User: Which surface of the target does this nanobody cover? The target is a DUF6924 domain-containing protein from unclassified Chloroflexota, possibly a single domain of it.

Target sequence: MDDINSNDATPVIRTDFTDEVTWKKIQRDVAAINIMGFSANVRFIDERQYSGLTGQELLQRIPGLNEYGCVFVADATAMSTVEHHLLVLDPYDPKGKTFRVIPSEAWGVENNLSLANMDYYEFADSADPDGVFRGFK

Starting nanobody: QVQLVESGGGLVQAGGSLRLSCAASGITDNIKRNGWYRQAPGKERELVAGIGGRSGRTYYADSVKGRFTISRDNAKNTVYLQMNSLKPEDTAVYYCAAKVMVTKIKKYWGQGTQVTVSS

This is the structural model for those sequences.
């Protein structure tokens, strides 16, 4: 588990293993460089031992996640929804509010939280009424 | 390494005010963001207010907006939480936190200061 902590890239943890094609699409969309030249600095964790775990279970079982600004989870919802929105976790408040993010907006969440430029709740409180962050208005 | 020491807690009547201080010492140059959290008995710890980043952006939980103000004195490496119009619901242990960033984020906590608001 120290290997996760030896990398500065923000984890994207896979917890649903039923759709490899969609998983590959999510990886591409999350890591894409946008028109402004920004991208999320992420590392994809594709380990079957995490299958079906909740965000809270991930934070409890994987040591060192609390050294990241946030953690993304590609869960069953990410695989099954049209927008493939990912769960976002606050490792500093593991029982607190969660929200989801569309892959094309993951860069802003990742960059600002990894640089300690903003707080997690600034994004969580800007999510749409359905709990999905689709960018600032 | 960073050490954080809170002070300014105590017993206060509802409607009153307190000012909490969080003095940082050690290697403080890379503190990027400061926050105040609180935890009441039987409740989860919650973020109350945050300050920092390149712009000095502030954040407040809805429960304290308009009553609490976070501020930072960089010359003293001290962060303040001015708490006005206190309510019994504000009773908690208040913790300051610092996010330090060199290559990764490290979070440091103070030991906490008790705030008790009596009716």
């Amino acid at each position: 588990m120290d290997d996760i902590n030896s990398n500065d890239a923000t984890p994207v943890i896979r917890t649903d293993f039923t759709d490899e094609v969609t998983w590959k699409k999510i990886q591409r969309d999350v890591a894409a460089i946008n028109i402004m030249g920004f991208s999320a600095n992420v590392r994809f964790i594709d380990e079957r031992q995490y299958s079906g775990l909740t965000g809270q279970e991930l934070l409890q079982r994987i040591p060192g996640l609390n050294e990241y600004g946030c953690v993304f989870v590609a869960d069953a919802t990410a695989m099954s929804t049209v927008e493939h929105h990912l769960l976002v976790l606050d490792p500093y408040d593991p029982k607190g509010k969660t929200f989801r993010v569309i892959p094309s907006e993951a860069w802003g969440v990742e960059n600002n939280l990894s640089l300690a430029n903003m707080d997690y709740y600034e994004f969580a409180d800007s999510a749409d009424p359905d709990g999905v962050f689709r960018g600032f208005k | 390494q960073v050490q954080l020491v809170e002070s300014g807690g105590g017993l206060v009547q509802a409607g009153g005010s307190l000012r909490l201080s969080c003095a940082a010492s050690g290697i403080t140059d890379n503190i990027k963001r400061n926050g105040w959290y609180r935890q009441a008995p039987g409740k989860e710890r919650e973020l109350v207010a945050g300050i920092g980043g390149r712009s000095g952006r502030t954040y407040y939980a809805d429960s304290v907006k308009g009553r609490f103000t976070i501020s930072r004195d960089n010359a003293k490496n001290t962060v303040y939480l001015q708490m006005n119009s206190l309510k019994p619901e504000d009773t908690a242990v208040y913790y300051c936190a610092a996010k330090v960033m060199v290559t990764k984020i490290k979070k440091y906590w103070g030991q906490g200061t008790q705030v008790t608001v009596s009716s």

Advisor: It covers a patch of helices and loops. Target L115, M118 and the loop residue Y92 offer hydrophobic surface, while D119, E122 and D125 form an acidic stretch. All three of the binder's CDR loops take part, along with some framework. Numbering runs sequentially along each chain. The structures and every shift in binding described here come from computation, not experiment.

User: What does K107L do?

Advisor: Binder K107, in CDR3, rests against target Y92. Leucine is predicted to be tolerated, scoring about the same, so the starting design stays. L107 still meets Y92, and the pose shifts, adding contacts from binder L47 to target D93 and binder R57 to target E122. The lysine's charge seems dispensable.

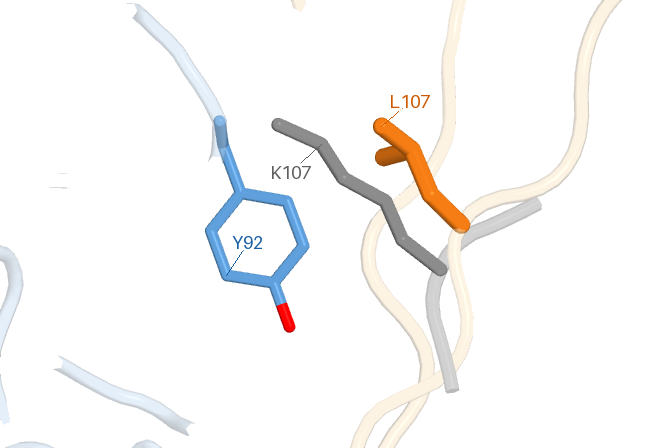
K107L beside target Y92, with the old side chain gray, the new one orange and target residues blue. Throughout, dashed lines are the polar contacts of just the one model drawn; the text goes by what most predictions agree on, which may be fewer bonds.

User: What about G50N/Y59I/K104Y/K107M?

Advisor: Binder G50 grazes target D119, Y59 hydrogen-bonds to target D125, K104 bonds to the backbone of target N5 and N7, and K107 touches Y92. Predicted affinity falls. The mutant has no reliable pose, and the loss cannot be assigned to any one change.

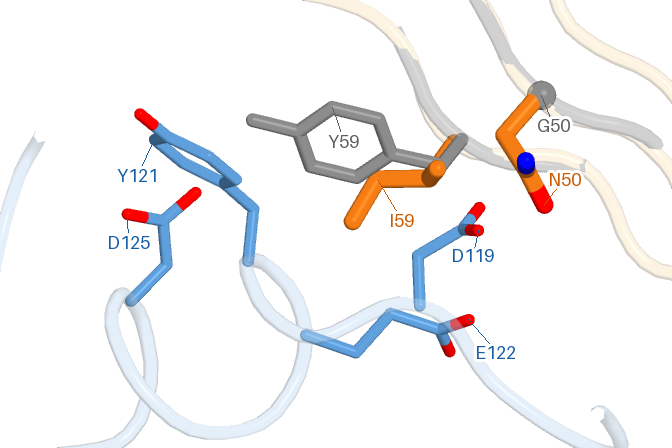
Y59I and G50N overlaid on the earlier pose, near target D119, Y121, E122 and D125.

User: And G53S alone?

Advisor: This CDR2 glycine lightly brushes target A116 and N117. Serine is predicted to be harmful, leaving the binder's placement uncertain. Such faint contacts do not explain the result.

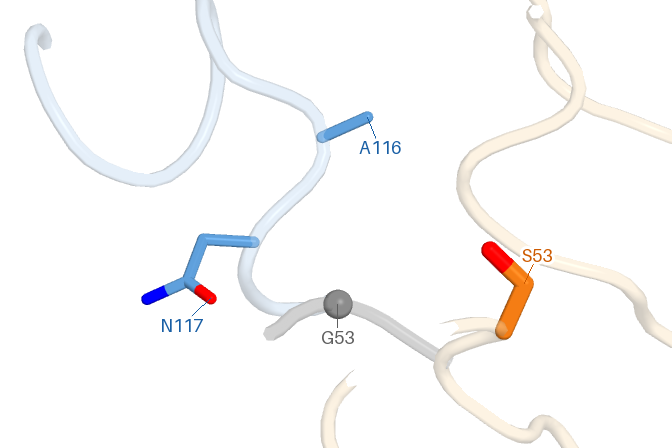
G53S overlaid on the earlier pose, near target A116 and N117.

User: How does Y59N fare?

Advisor: Binder Y59, also in CDR2, makes the hydrogen bond to target D125. The mutant scores below the starting design and has no dependable pose. Asparagine can form hydrogen bonds too, but probably lacks the reach and broad surface of tyrosine.

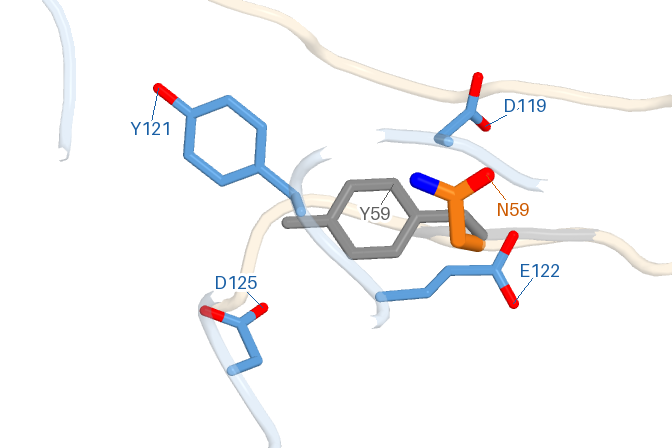
Y59N overlaid on the earlier pose, near target D119, Y121, E122 and D125.

User: What happens with K32R/G52N/G53A/K107R?

Advisor: Binder K32 skims target L115 and A116, G52 has no lasting contact, G53 brushes A116 and N117, and K107 lies against Y92. Computed binding goes down, and no clear pose emerges. Every change adds bulk, but their effects cannot be separated.

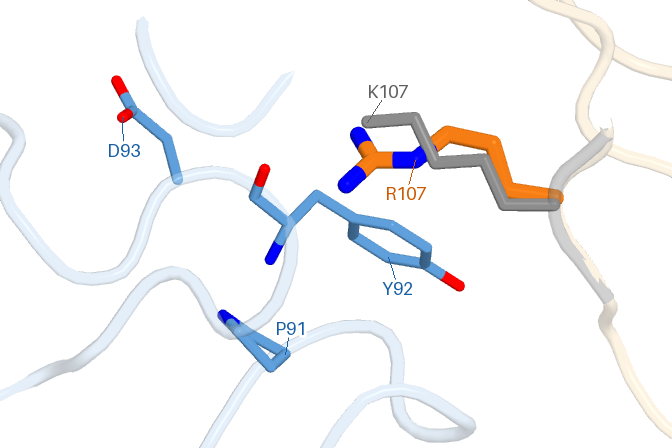
K107R overlaid on the earlier pose, near target P91, Y92 and D93.

User: R33K keeps a positive charge. What is the result?

Advisor: Binder R33, in CDR1, lies against target M118 and D119 and forms salt bridges with D119 and E122. The change is predicted to be damaging, and the pose becomes uncertain. Charge alone appears insufficient: arginine's flat guanidinium group can engage several partners in a geometry that lysine's amine cannot copy.

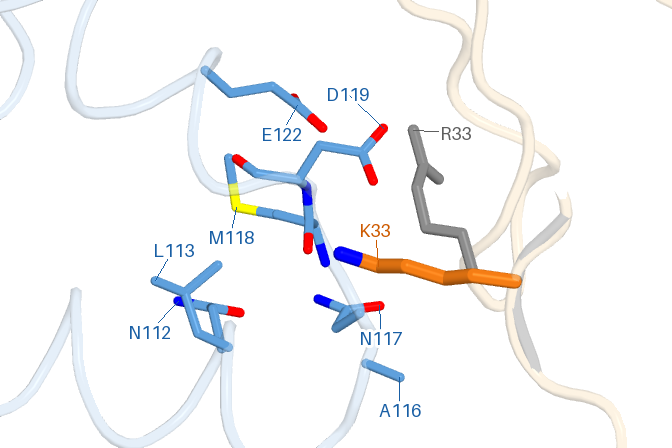
R33K overlaid on the earlier pose, near target residues including M118, D119 and E122.

User: What about K107M by itself?

Advisor: The lysine it replaces contacts target Y92. Predicted affinity rises, making this the best design so far. M107 keeps that contact while the pose shifts, so that binder R33 gains a hydrogen bond to the backbone of target A116 and R57 settles against target E122. Since leucine makes no real difference, removing the charge is probably only part of the reason. Methionine's flexible, unbranched chain may fit the ring better.

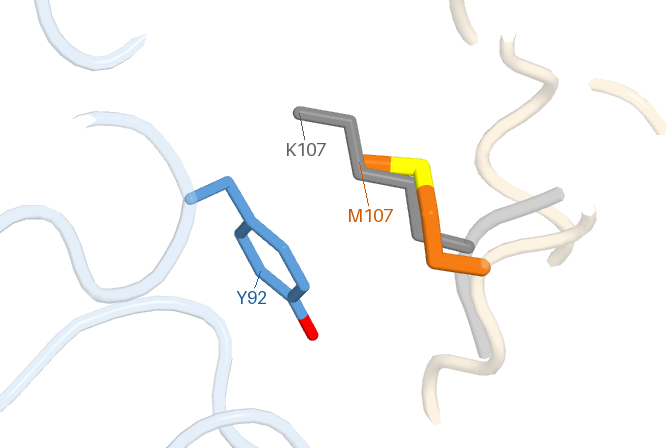
K107M beside target Y92.

User: With M107 carried forward, what does Y59K do?

Advisor: Binder Y59 now lies against target Y121 and E122. Computed binding goes down sharply, and the binder has no trustworthy placement. A positive charge might seem suited to the nearby acids, but this result and Y59N suggest that the aromatic ring matters more.

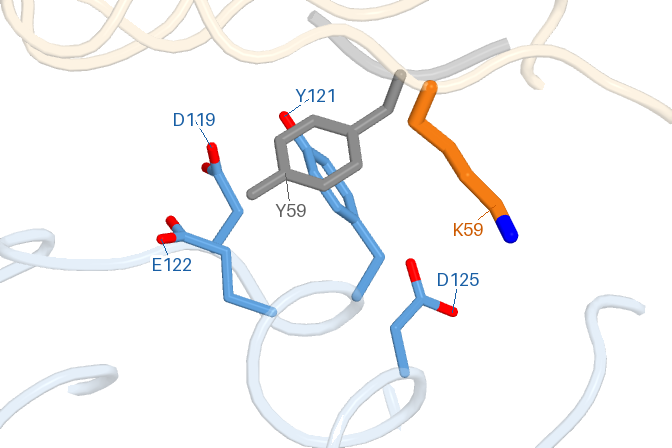
Y59K near target D119, Y121, E122 and D125.

User: And R33K on this background?

Advisor: Here binder R33 hydrogen-bonds to the backbone of target A116, N117 and M118, besides pairing with D119 and E122. The mutant scores far below the best design so far, without a settled pose. Lysine presumably cannot satisfy both the backbone and the acids.

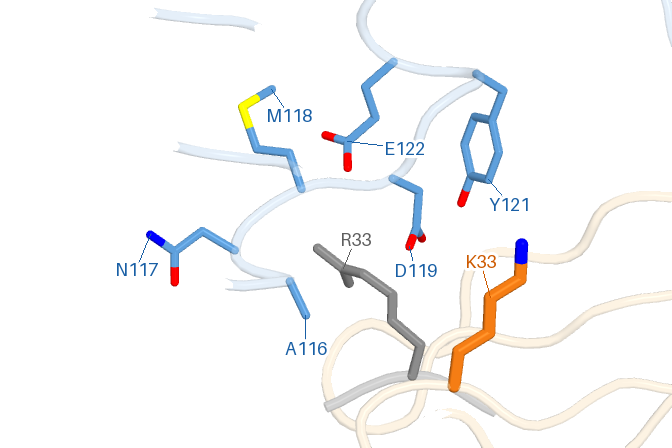
R33K near target A116, N117, M118, D119, Y121 and E122.

User: How about R33K/R57N/K104I/M107L?

Advisor: Binder R33 holds that same network, R57 touches target E122, K104 grazes target D8 and E67, and M107 meets Y92. The combination is predicted to be very harmful and yields no reliable pose. R33K alone could account for this, so little is learned about the others.

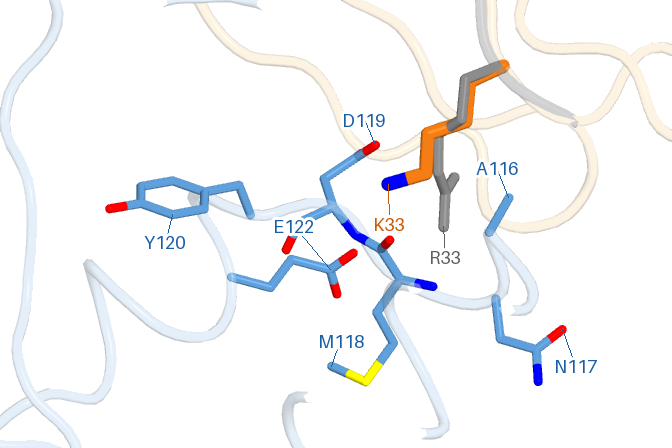
R33K overlaid on the earlier pose, near target residues including A116, D119 and E122.

User: What does M101V do?

Advisor: Binder M101, in CDR3, sits against target L115. Predicted affinity rises substantially, and this becomes the best design so far. V101 still touches L115, while neighbouring contacts rearrange: binder K104 reaches target Y68, and I105 leaves target S114 for Y68 and G69. A shorter, stiffer hydrophobic side chain may let the loop seat more closely.

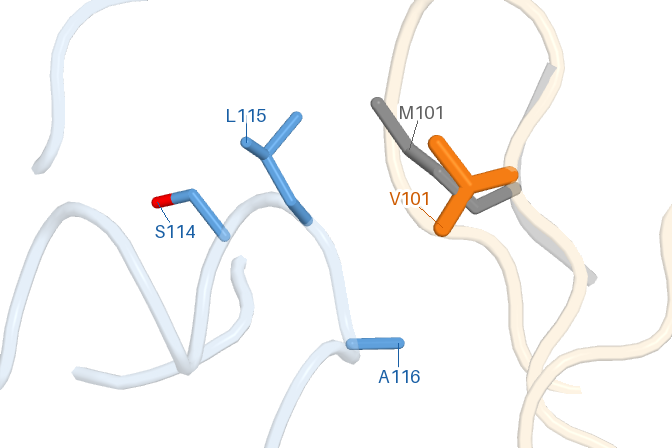
M101V near target S114, L115 and A116.

User: With V101 kept, what about I51E/Y59L/K104E/I105L?

Advisor: Binder I51 skims target Y121, and Y59 rests on it. K104 bonds to the backbone of target N7 and touches E67 and Y68, while I105 meets Y68 and G69. Computed binding goes down steeply, with no clear pose. Losing the ring at 59 and bringing glutamate near target E67 are plausible causes, though this mutant isolates neither.

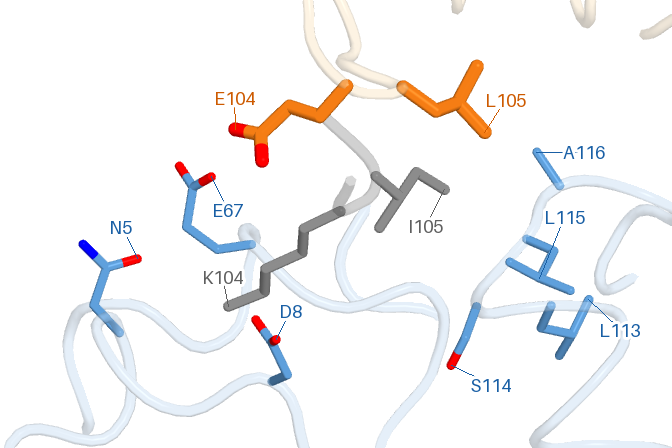
I105L and K104E overlaid on the earlier pose, near target residues including D8, E67 and S114.

User: And Y59H/V101L/K106L/M107K?

Advisor: Binder Y59, V101 and M107 contact target Y121, L115 and Y92 respectively, while K106 has no regular partner. The set is predicted to be severely damaging, and placement is uncertain. It undoes K107M and alters other hydrophobic contacts too, so several changes may contribute.

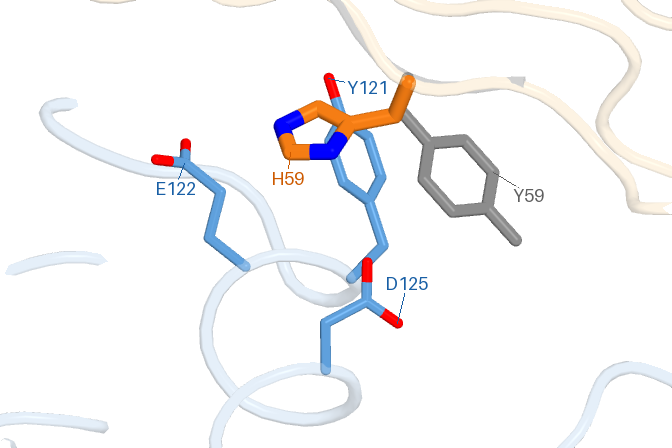
Y59H overlaid on the earlier pose, near target Y121, E122 and D125.

User: How does G53V/S55D/R57Y/I105L fare?

Advisor: Binder G53 and S55 have no steady contacts in this design, R57 forms a salt bridge with target E122, and I105 touches target Y68 and G69. The mutant scores above the best design so far and replaces it.

Y57 lies against target D119 and E122, and L105 meets Y92. V53 has no steady partner, and D55 sits near the like charge of E122. Binder R33 loses its salt bridge to D119 but gains a bond to the M118 backbone, K104 leaves Y68, and framework E44 hydrogen-bonds to target Q60. The new packing may outweigh the poorer charge pairing, but no single change can take the credit.

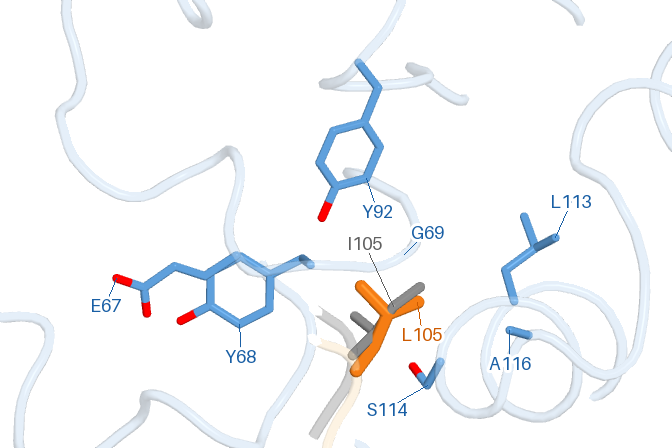
I105L near target residues including Y68, G69, Y92 and S114.

User: From that design, what does L105G do?

Advisor: Binder L105 leans on target Y92. Predicted affinity falls a long way. G105 makes a backbone-to-backbone hydrogen bond with target S114, but binder K99 moves from Y92 to A116, and R33 loses its bond to M118. The new bond probably cannot repay the lost hydrophobic contact, and glycine may also loosen the loop.

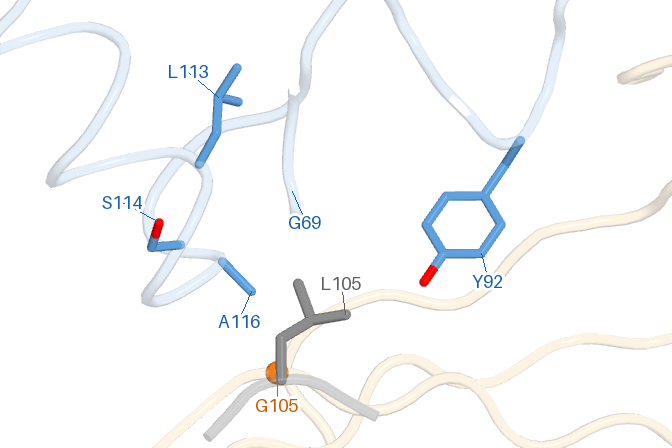
L105G near target G69, Y92, L113, S114 and A116.

User: What about R33Y?

Advisor: Binder R33 bonds to the backbone of target A116, N117 and M118 and pairs with E122. Tyrosine is predicted to be strongly harmful. Y33 keeps only a contact with target D119. Binder K99 forms a salt bridge with D119, and Y57 shifts from D119 to Y121, but these apparently cannot replace the arginine's network.

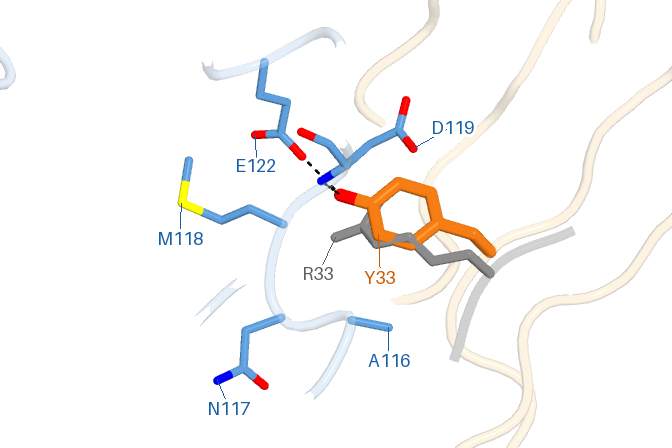
R33Y near target A116, N117, M118, D119 and E122.

User: And D55T/Y57W/V101T/L105D?

Advisor: Binder D55 sits near target E122, Y57 covers D119 and E122, V101 touches L115, and L105 touches Y92. Computed binding goes down greatly, with no dependable pose. Putting polar groups at the hydrophobic contacts of 101 and 105 is a likely cost, though the changes are not tested separately.

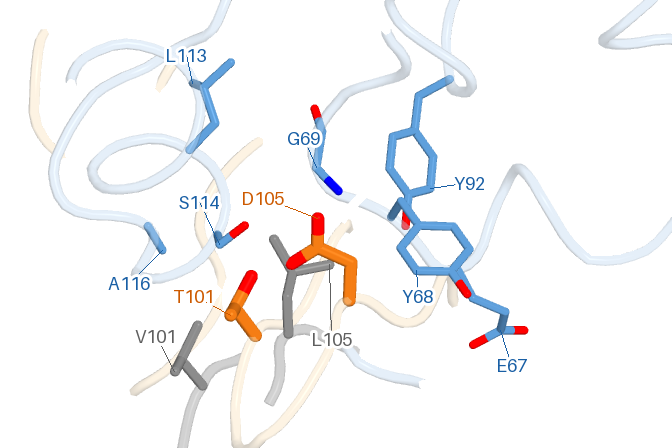
L105D and V101T overlaid on the earlier pose, near target residues including Y92, S114 and A116.

User: Which design comes out best overall?

Advisor: The one carrying G53V/S55D/R57Y/M101V/I105L/K107M. It scores far above the start, and its interface is modelled with confidence.

Final sequence: QVQLVESGGGLVQAGGSLRLSCAASGITDNIKRNGWYRQAPGKERELVAGIGVRDGYTYYADSVKGRFTISRDNAKNTVYLQMNSLKPEDTAVYYCAAKVVVTKLKMYWGQGTQVTVSS

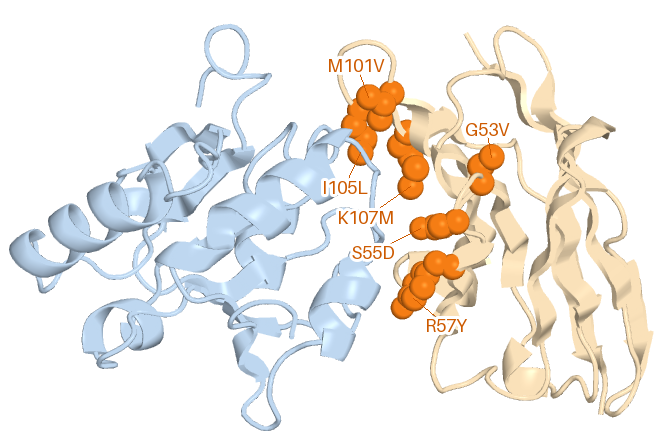
The whole final complex, with the target pale blue, the binder pale orange and side chains that differ from the start as orange spheres.

User: So what does this target want from a binder?

Advisor: The predictions favor arginine at binder position 33, bonding to the backbone of target A116 through M118 and pairing with E122. They favor tyrosine at 59, against target Y121, and a compact hydrophobic valine at 101, against L115. Target Y92 is best served by methionine at 107 and a hydrophobic side chain such as leucine at 105, with binder Y37 and K99 alongside.

Tyrosine at 57 fits over target D119 and E122, and lysine at 104 pairs with E67, but neither is tested alone. V53 and D55 may simply be passengers.

The predictions argue against replacing R33, even with lysine, trading the ring at 59 for a polar or charged side chain, or stripping 105 down to glycine. Although the patch is acidic, positive charge alone does not seem enough: side chains also need the shape to fit it.